Student: The target is the small ribosomal subunit protein bS6m, part of the mammalian mitochondrial ribosome. The site is a face of its beta sheet with neighboring loops, and the binder is a nanobody.

The target sequence is: MPRYELALILKAMRRPETAAALKRTIESLMDRGAIVRNLESLGERALPYRISSHSQQHSRGGYFLVDFYAPTSAVENILEHLARDIDVVRPNIVKHPLTQEVKECDGIVPVPLEEKLYSTKRRKK

The starting nanobody is: QLQLVESGGGLVQAGGSMRLSCAASRIIVLADWGWHRQAPGKQRELVAKIFMGTPDYADSVKGRFTISRDNTKNTVYLQMNSLKVEDTAVYYCAARDLLSEREYWGQGTQVTVSS

The predicted pose of the binder on its target:
């Protein structure tokens, strides 16, 4: 399954409402066959300019980043669903050009008993 | 790093149309994209910007220019209609990554509108 990133801007709300909206979002992703790898809060931030969503104008929002795998066919359905959520100001999903983050768990290189170049036993060169 | 490459500029007759493209070398998921221009002897000015599908335009180009983005191709477009001689400038693509707050600029593409 391809890897995607969801940038999610939620309207400015109190913590319980924000948590509920995030839970709905994660559940809707998983209901559509997504595997969620990470959810990161980027905090509440000003929008670059005023944006209308669901008949309300917003100048600030809660910014979140969701890292997930999903079938390519599910992405449009996910975006349509998020756009209908009254607490979502703007969703954006991009296809990751690279397969995985180099710094993730797979970035932990197992050094299987190999000797360093400067070991006391032997030095290659 | 991130590179922006503009294309589509050239010579066009007044009243004509032209479409500029800006291709990014990698994906930025949360970015504020813009087109700027600099005419000879003038300061660089914002023409159009787009954030999360919501555009905003300078007054001088409203109704004539349209900014859009194709997330699947990492490309931002500027459709310019009803071009005027005063639209003659070097057009620059810019992106601001809201996570790192870094700004990236293209090298520019010349647009010349002849009367």
């Amino acid at each position: 399954m391809p890897r995607y990133e969801l940038a999610l801007i939620l309207k400015a709300m109190r913590r319980p409402e924000t948590a509920a909206a995030l839970k709905r979002t994660i559940e809707s992703l998983m209901d559509r066959g997504a595997i969620v790898r990470n959810l990161e809060s980027l905090g509440e931030r000003a929008l670059p300019y005023r944006i209308s969503s669901h008949s309300q104008q917003h100048s600030r929002g809660g910014y979140f980043l969701v890292d997930f795998y999903a079938p390519t066919s599910a992405v449009e359905n996910i975006l349509e669903h998020l756009a209908r959520d009254i607490d979502v100001v703007r969703p954006n999903i991009v296809k990751h050009p690279l397969t995985q983050e180099v710094k993730e768990c797979d970035g932990i290189v197992p050094v299987p008993l190999e000797e360093k170049l400067y070991s006391t036993k032997r030095r290659k060169k | 790093q991130l590179q922006l490459v503009e294309s589509g500029g050239g010579l066009v007759q007044a009243g004509g149309s032209m479409r500029l493209s800006c291709a990014a070398s990698r994906i930025i998921v949360l970015a504020d994209w813009g087109w700027h221009r600099q005419a000879p002897g003038k300061q660089r000015e914002l023409v159009a910007k787009i954030f999360m599908g919501t555009p905003d335009y300078a007054d001088s180009v409203k109704g004539r220019f349209t900014i859009s983005r194709d997330n699947t191709k990492n490309t931002v477009y500027l459709q310019m209609n009803s071009l005027k001689v005063e639209d003659t400038a070097v057009y620059y693509c810019a992106a601001r990554d809201l996570l790192s707050e870094r700004e990236y600029w293209g090298q520019g593409t010349q647009v010349t509108v002849s009367s």

How are the variants judged?

Tutor: Every structure and binding outcome here comes from computation, not experiment. Numbering runs sequentially along each chain, without an antibody scheme.

Student: The first trial is D56->Y, in the binder's CDR2. What does the aspartate touch?

Tutor: That is unclear, since the starting design cannot be placed reliably. The variant is predicted to bind far more tightly and becomes the best design so far. Y56 rests against target Y49, whose ring probably prefers another ring to a carboxylate.

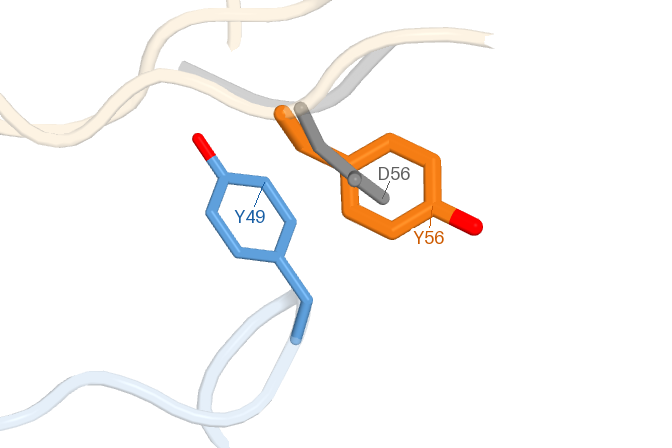
D56->Y beside target Y49, with the old side chain gray, the new one orange and target residues blue. Here and below, any dashes link polar atoms that lie close in one sampled model; a bond that most other predictions lack is treated as absent in the text.

Student: What about L30->R + P55->S?

Tutor: L30, in CDR1, contacts target A7 and Y63, while P55, in CDR2, grazes target Y49. The pair is predicted to be very damaging and is dropped. No reliable pose remains. A charge may suit that nonpolar patch poorly, but losing proline's rigidity could also matter.

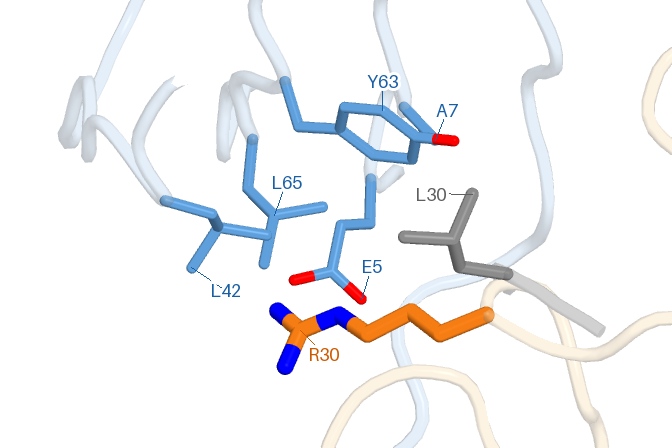
L30->R laid onto the earlier pose, with target E5, A7, L42, Y63 and L65.

Student: And L98->V, in CDR3?

Tutor: L98 makes a backbone hydrogen bond to target R45. The variant is expected to be a stronger binder and is carried forward. V98 lies against target R45 and Y63, suggesting that the shorter side chain fits better there.

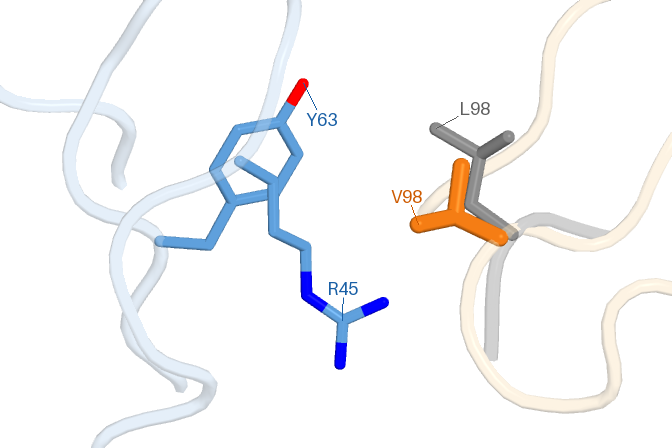
L98->V with target R45 and Y63.

Student: How does M52->G fare, in CDR2?

Tutor: M52 nestles among target A7, I9, R90, P91 and N92. With glycine, the design is predicted to bind far more weakly, so methionine stays. The pose becomes uncertain, probably because nothing fills that pocket.

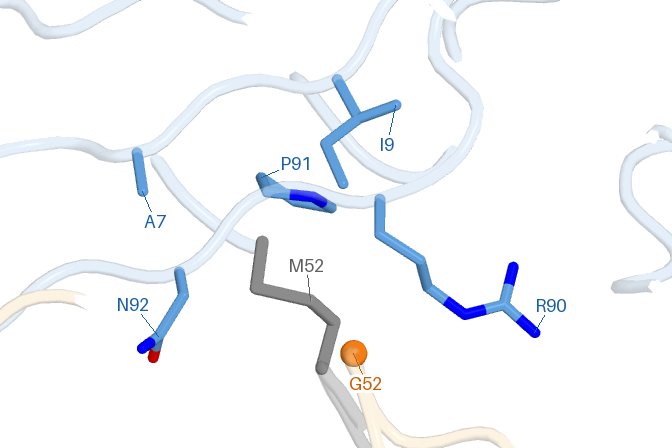
M52->G laid onto the earlier pose, with target A7, I9, R90, P91 and N92.

Student: What happens with M52->L + T54->R?

Tutor: M52 fills that pocket. T54 touches target Y49 and I51, and hydrogen-bonds to target R90 and, through backbone, to Y49. A much weaker binder is expected, and neither mutation is kept. There is no dependable pose; leucine's branching or arginine's charge near R90 could be responsible.

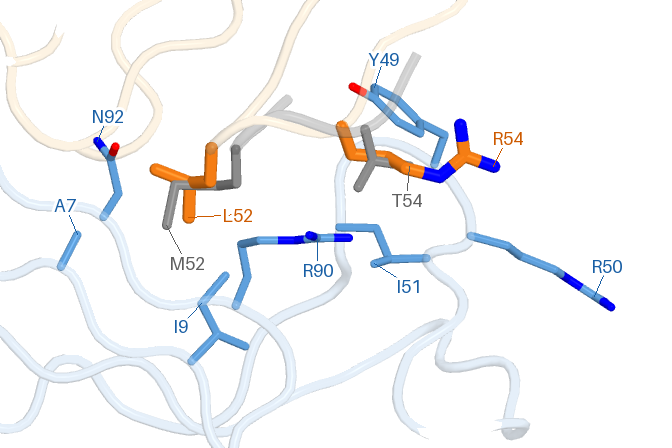
M52->L + T54->R with target A7, I9, Y49, I51, R90 and N92.

Student: And T54->W alone?

Tutor: This replaces the same threonine between target Y49, I51 and R90. It is predicted to be highly damaging and is discarded. The binder has no clear placement, perhaps because tryptophan is too bulky and lacks threonine's hydroxyl.

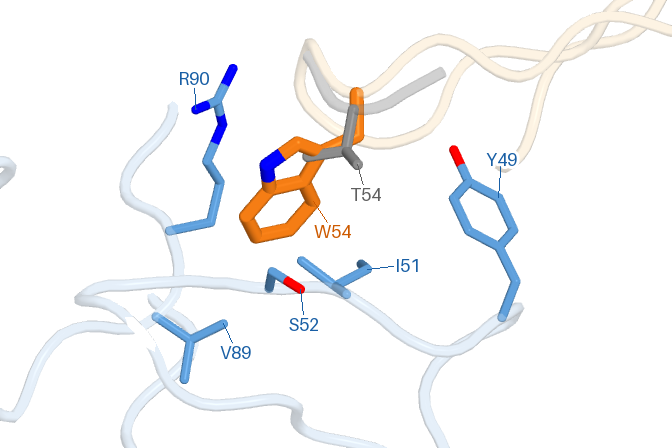
T54->W with target Y49, I51, S52, V89 and R90.

Student: What does F51->M do?

Tutor: Binder F51, in CDR2, contacts target I9, P48, Y49, I51 and Y63, with a backbone hydrogen bond to Y49. The variant is predicted to bind much more weakly, so F51 remains. No convincing pose emerges; a flexible chain probably cannot replace the broad ring.

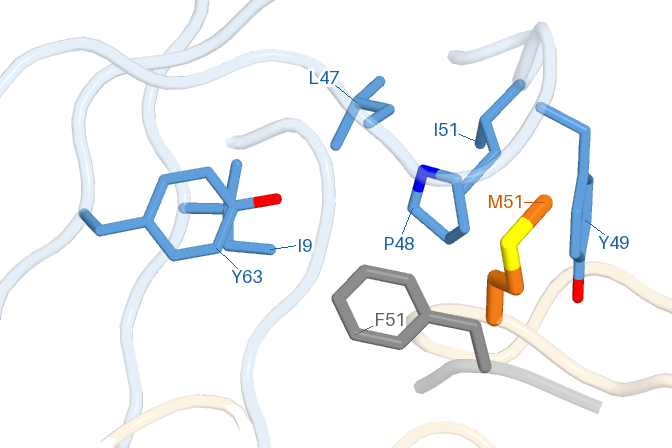
F51->M laid onto the earlier pose, with target I9, P48, Y49, I51 and Y63.

Student: How about M52->D?

Tutor: Methionine again starts in the pocket by target I9 and R90. Aspartate is predicted to be severely damaging and is set aside. The pose is unresolved. Even with R90 nearby, burying a charge in place of a nonpolar chain is probably costly.

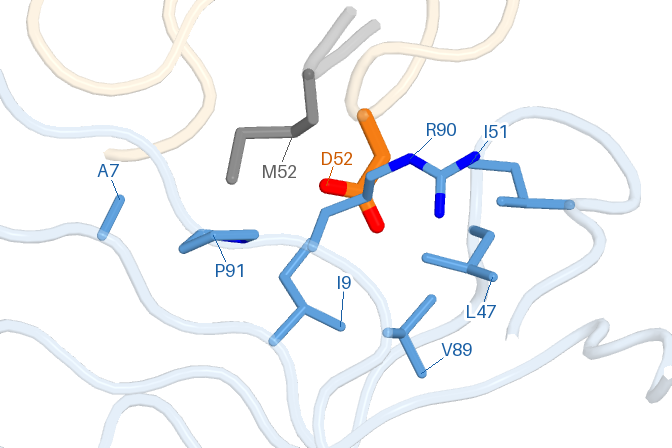
M52->D laid onto the earlier pose, with target A7, I9, R90 and P91.

Student: And K49->L, in CDR2?

Tutor: Binder K49 leans on target Y49. The mutation is predicted to be tolerated, with no real change, and is not adopted. Leucine touches the same ring, so the contact probably needs only a hydrocarbon stretch, which both offer.

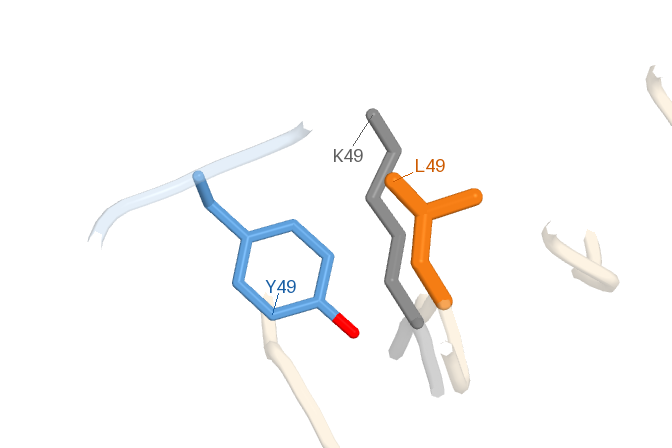
K49->L beside target Y49.

Student: What about I27->W, in CDR1?

Tutor: I27 touches target V94. Predicted binding is about the same, and isoleucine stays. Tryptophan also touches V94, its extra bulk apparently finding nothing more to grip.

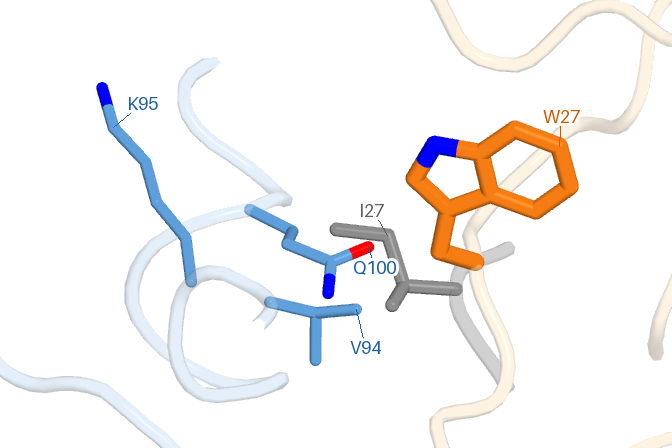
I27->W with target V94, K95 and Q100.

Student: What comes of P55->Y?

Tutor: P55 only brushes target Y49. The variant is expected to be a weaker binder and is dropped. Y55 finds no lasting contact. Binder D32 and M52 gain hydrogen bonds to target Y49 and R90, respectively, but F51 loses target Y63, and both T54's backbone bond and Y56's contact with Y49 disappear. Proline may hold the loop in shape.

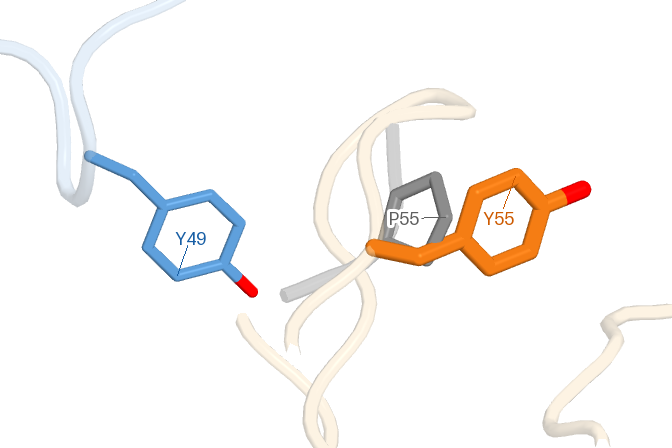
P55->Y near target Y49.

Student: And L30->F?

Tutor: In the best design so far, L30 touches target Y63. The mutation is predicted to be advantageous and is kept. F30 reaches target A7, I9, L42, Y63 and L65. Binder L99 gains contact with target R45, while binder V29 leaves target E5 and V94. The larger ring probably covers this hydrophobic sheet more fully.

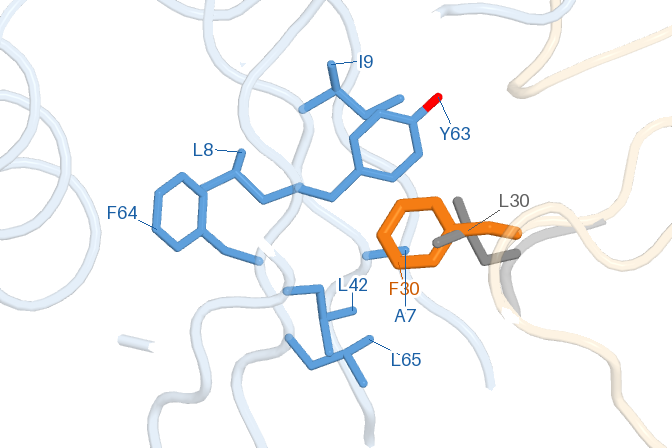
L30->F with target A7, I9, L42, Y63 and L65.

Student: How does W33->Q + Y56->I turn out?

Tutor: W33, in CDR1, has no consistent target contact, and Y56 rests on target Y49. This design is predicted to bind more tightly, so both mutations carry forward. Q33 also lacks a steady contact, and I56 still meets Y49. The contacts don't explain the gain, and neither mutation can be credited alone.

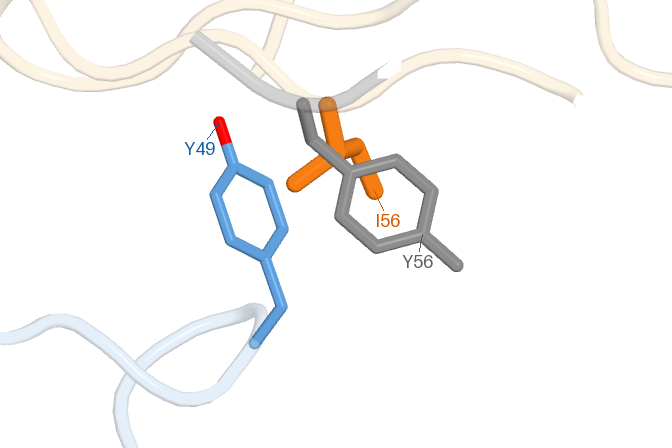
Y56->I beside target Y49.

Student: What does F51->M do in this background?

Tutor: F51 still sits among target I9, P48, Y49, I51 and Y63. Again a far weaker binder is expected, and phenylalanine stays. The variant cannot be placed with confidence, suggesting that the intervening mutations don't compensate for this ring.

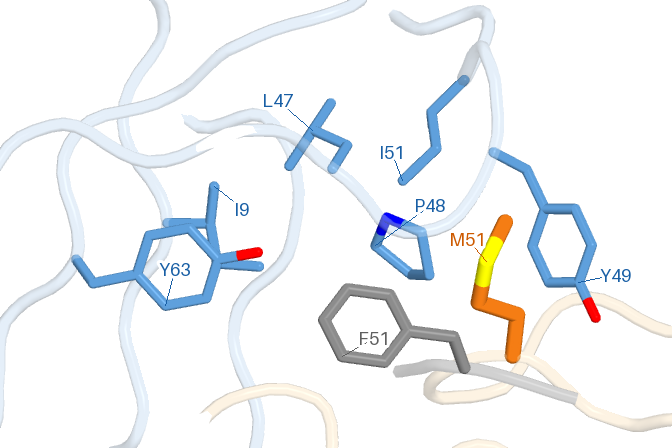
F51->M with target I9, L47, P48, Y49, I51 and Y63.

Student: And T54->R by itself?

Tutor: T54 touches target I51 and hydrogen-bonds to target Y49 and R90. The variant is predicted to bind more weakly and is not kept. R54 retains the I51 contact and the backbone bond to Y49, and adds a bond to target S52's backbone. However, it trades the R90 bond for a positive charge beside that arginine, and repulsion probably outweighs the addition.

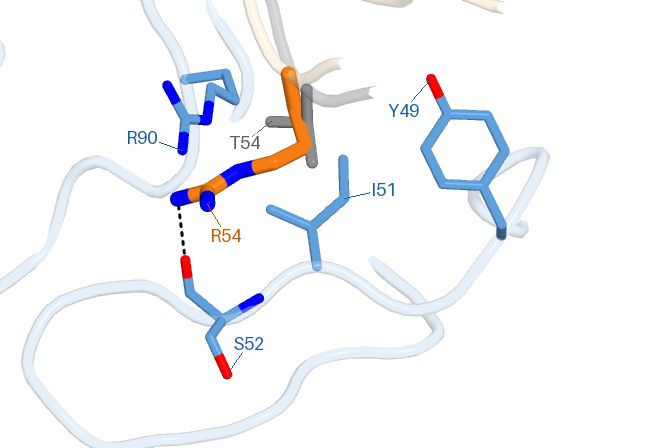
T54->R with target Y49, I51, S52 and R90.

Student: What about T54->R + I56->E?

Tutor: T54 has those same partners, and I56 lies against target Y49. The combination is predicted to be very damaging and is rejected. R54 keeps its backbone bond and touches target Y49 and R90, again pairing like charges. E56 still contacts Y49. Since the loss exceeds that of T54->R alone, glutamate probably suits that ring poorly.

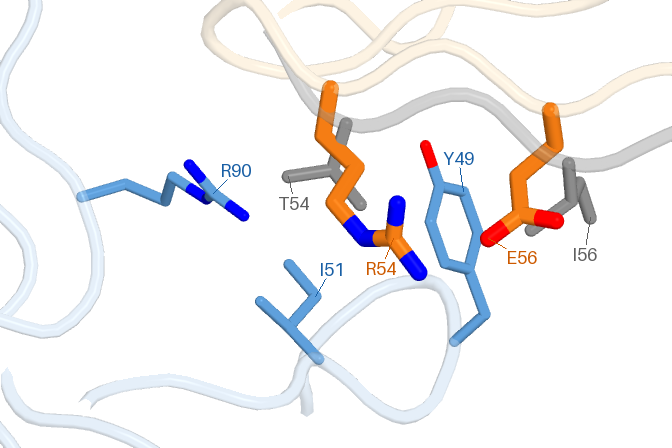
T54->R + I56->E with target Y49, I51 and R90.

Student: And M52->Y?

Tutor: M52 occupies its pocket of target A7, I9, R90, P91 and N92. With tyrosine, the design is expected to be a much weaker binder, so methionine is retained. Y52 hydrogen-bonds to A7's backbone, touches the other pocket residues and makes a backbone bond to R90. Binder T54 gains packing against target Y49, but F51 loses target Y63. The rigid ring may displace its neighbor.

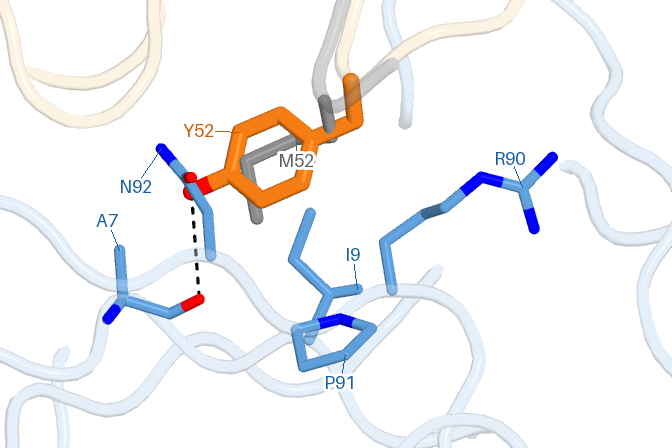
M52->Y with target A7, I9, R90, P91 and N92.

Student: Which design is best overall?

Tutor: The one carrying L30->F + W33->Q + D56->I + L98->V relative to the start. It is predicted to bind far more tightly than the starting nanobody, with a confidently modelled interface.

Its sequence is: QLQLVESGGGLVQAGGSMRLSCAASRIIVFADQGWHRQAPGKQRELVAKIFMGTPIYADSVKGRFTISRDNTKNTVYLQMNSLKVEDTAVYYCAARDVLSEREYWGQGTQVTVSS

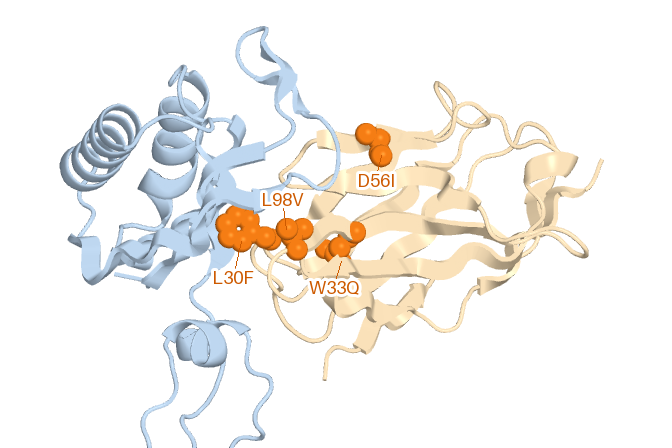
The final complex, with the target pale blue, the binder pale orange and side chains that differ from the start as orange spheres.

Student: So what does this target want from a binder?

Tutor: The predictions favor a largely hydrophobic interface centered on CDR2. That means an aromatic F51 between the target's sheet and its Y49 loop, a flexible, nonpolar M52 in the pocket by target I9, and a small T54 hydrogen-bonding to target R90. They also favor proline at binder position 55 and isoleucine or tyrosine at 56, against target Y49.

Around that core, F30 spreads a ring across the sheet, and a compact V98 meets target Y63. Binder V29 and L99 add packing, and framework N71 hydrogen-bonds to target N92, though no trial varies these.

The predictions disfavor methionine at binder position 51; glycine, aspartate or tyrosine at 52; bulk or positive charge at 54; and acidic side chains at 56. Extra hydrogen bonds do not appear to make up for disturbed packing.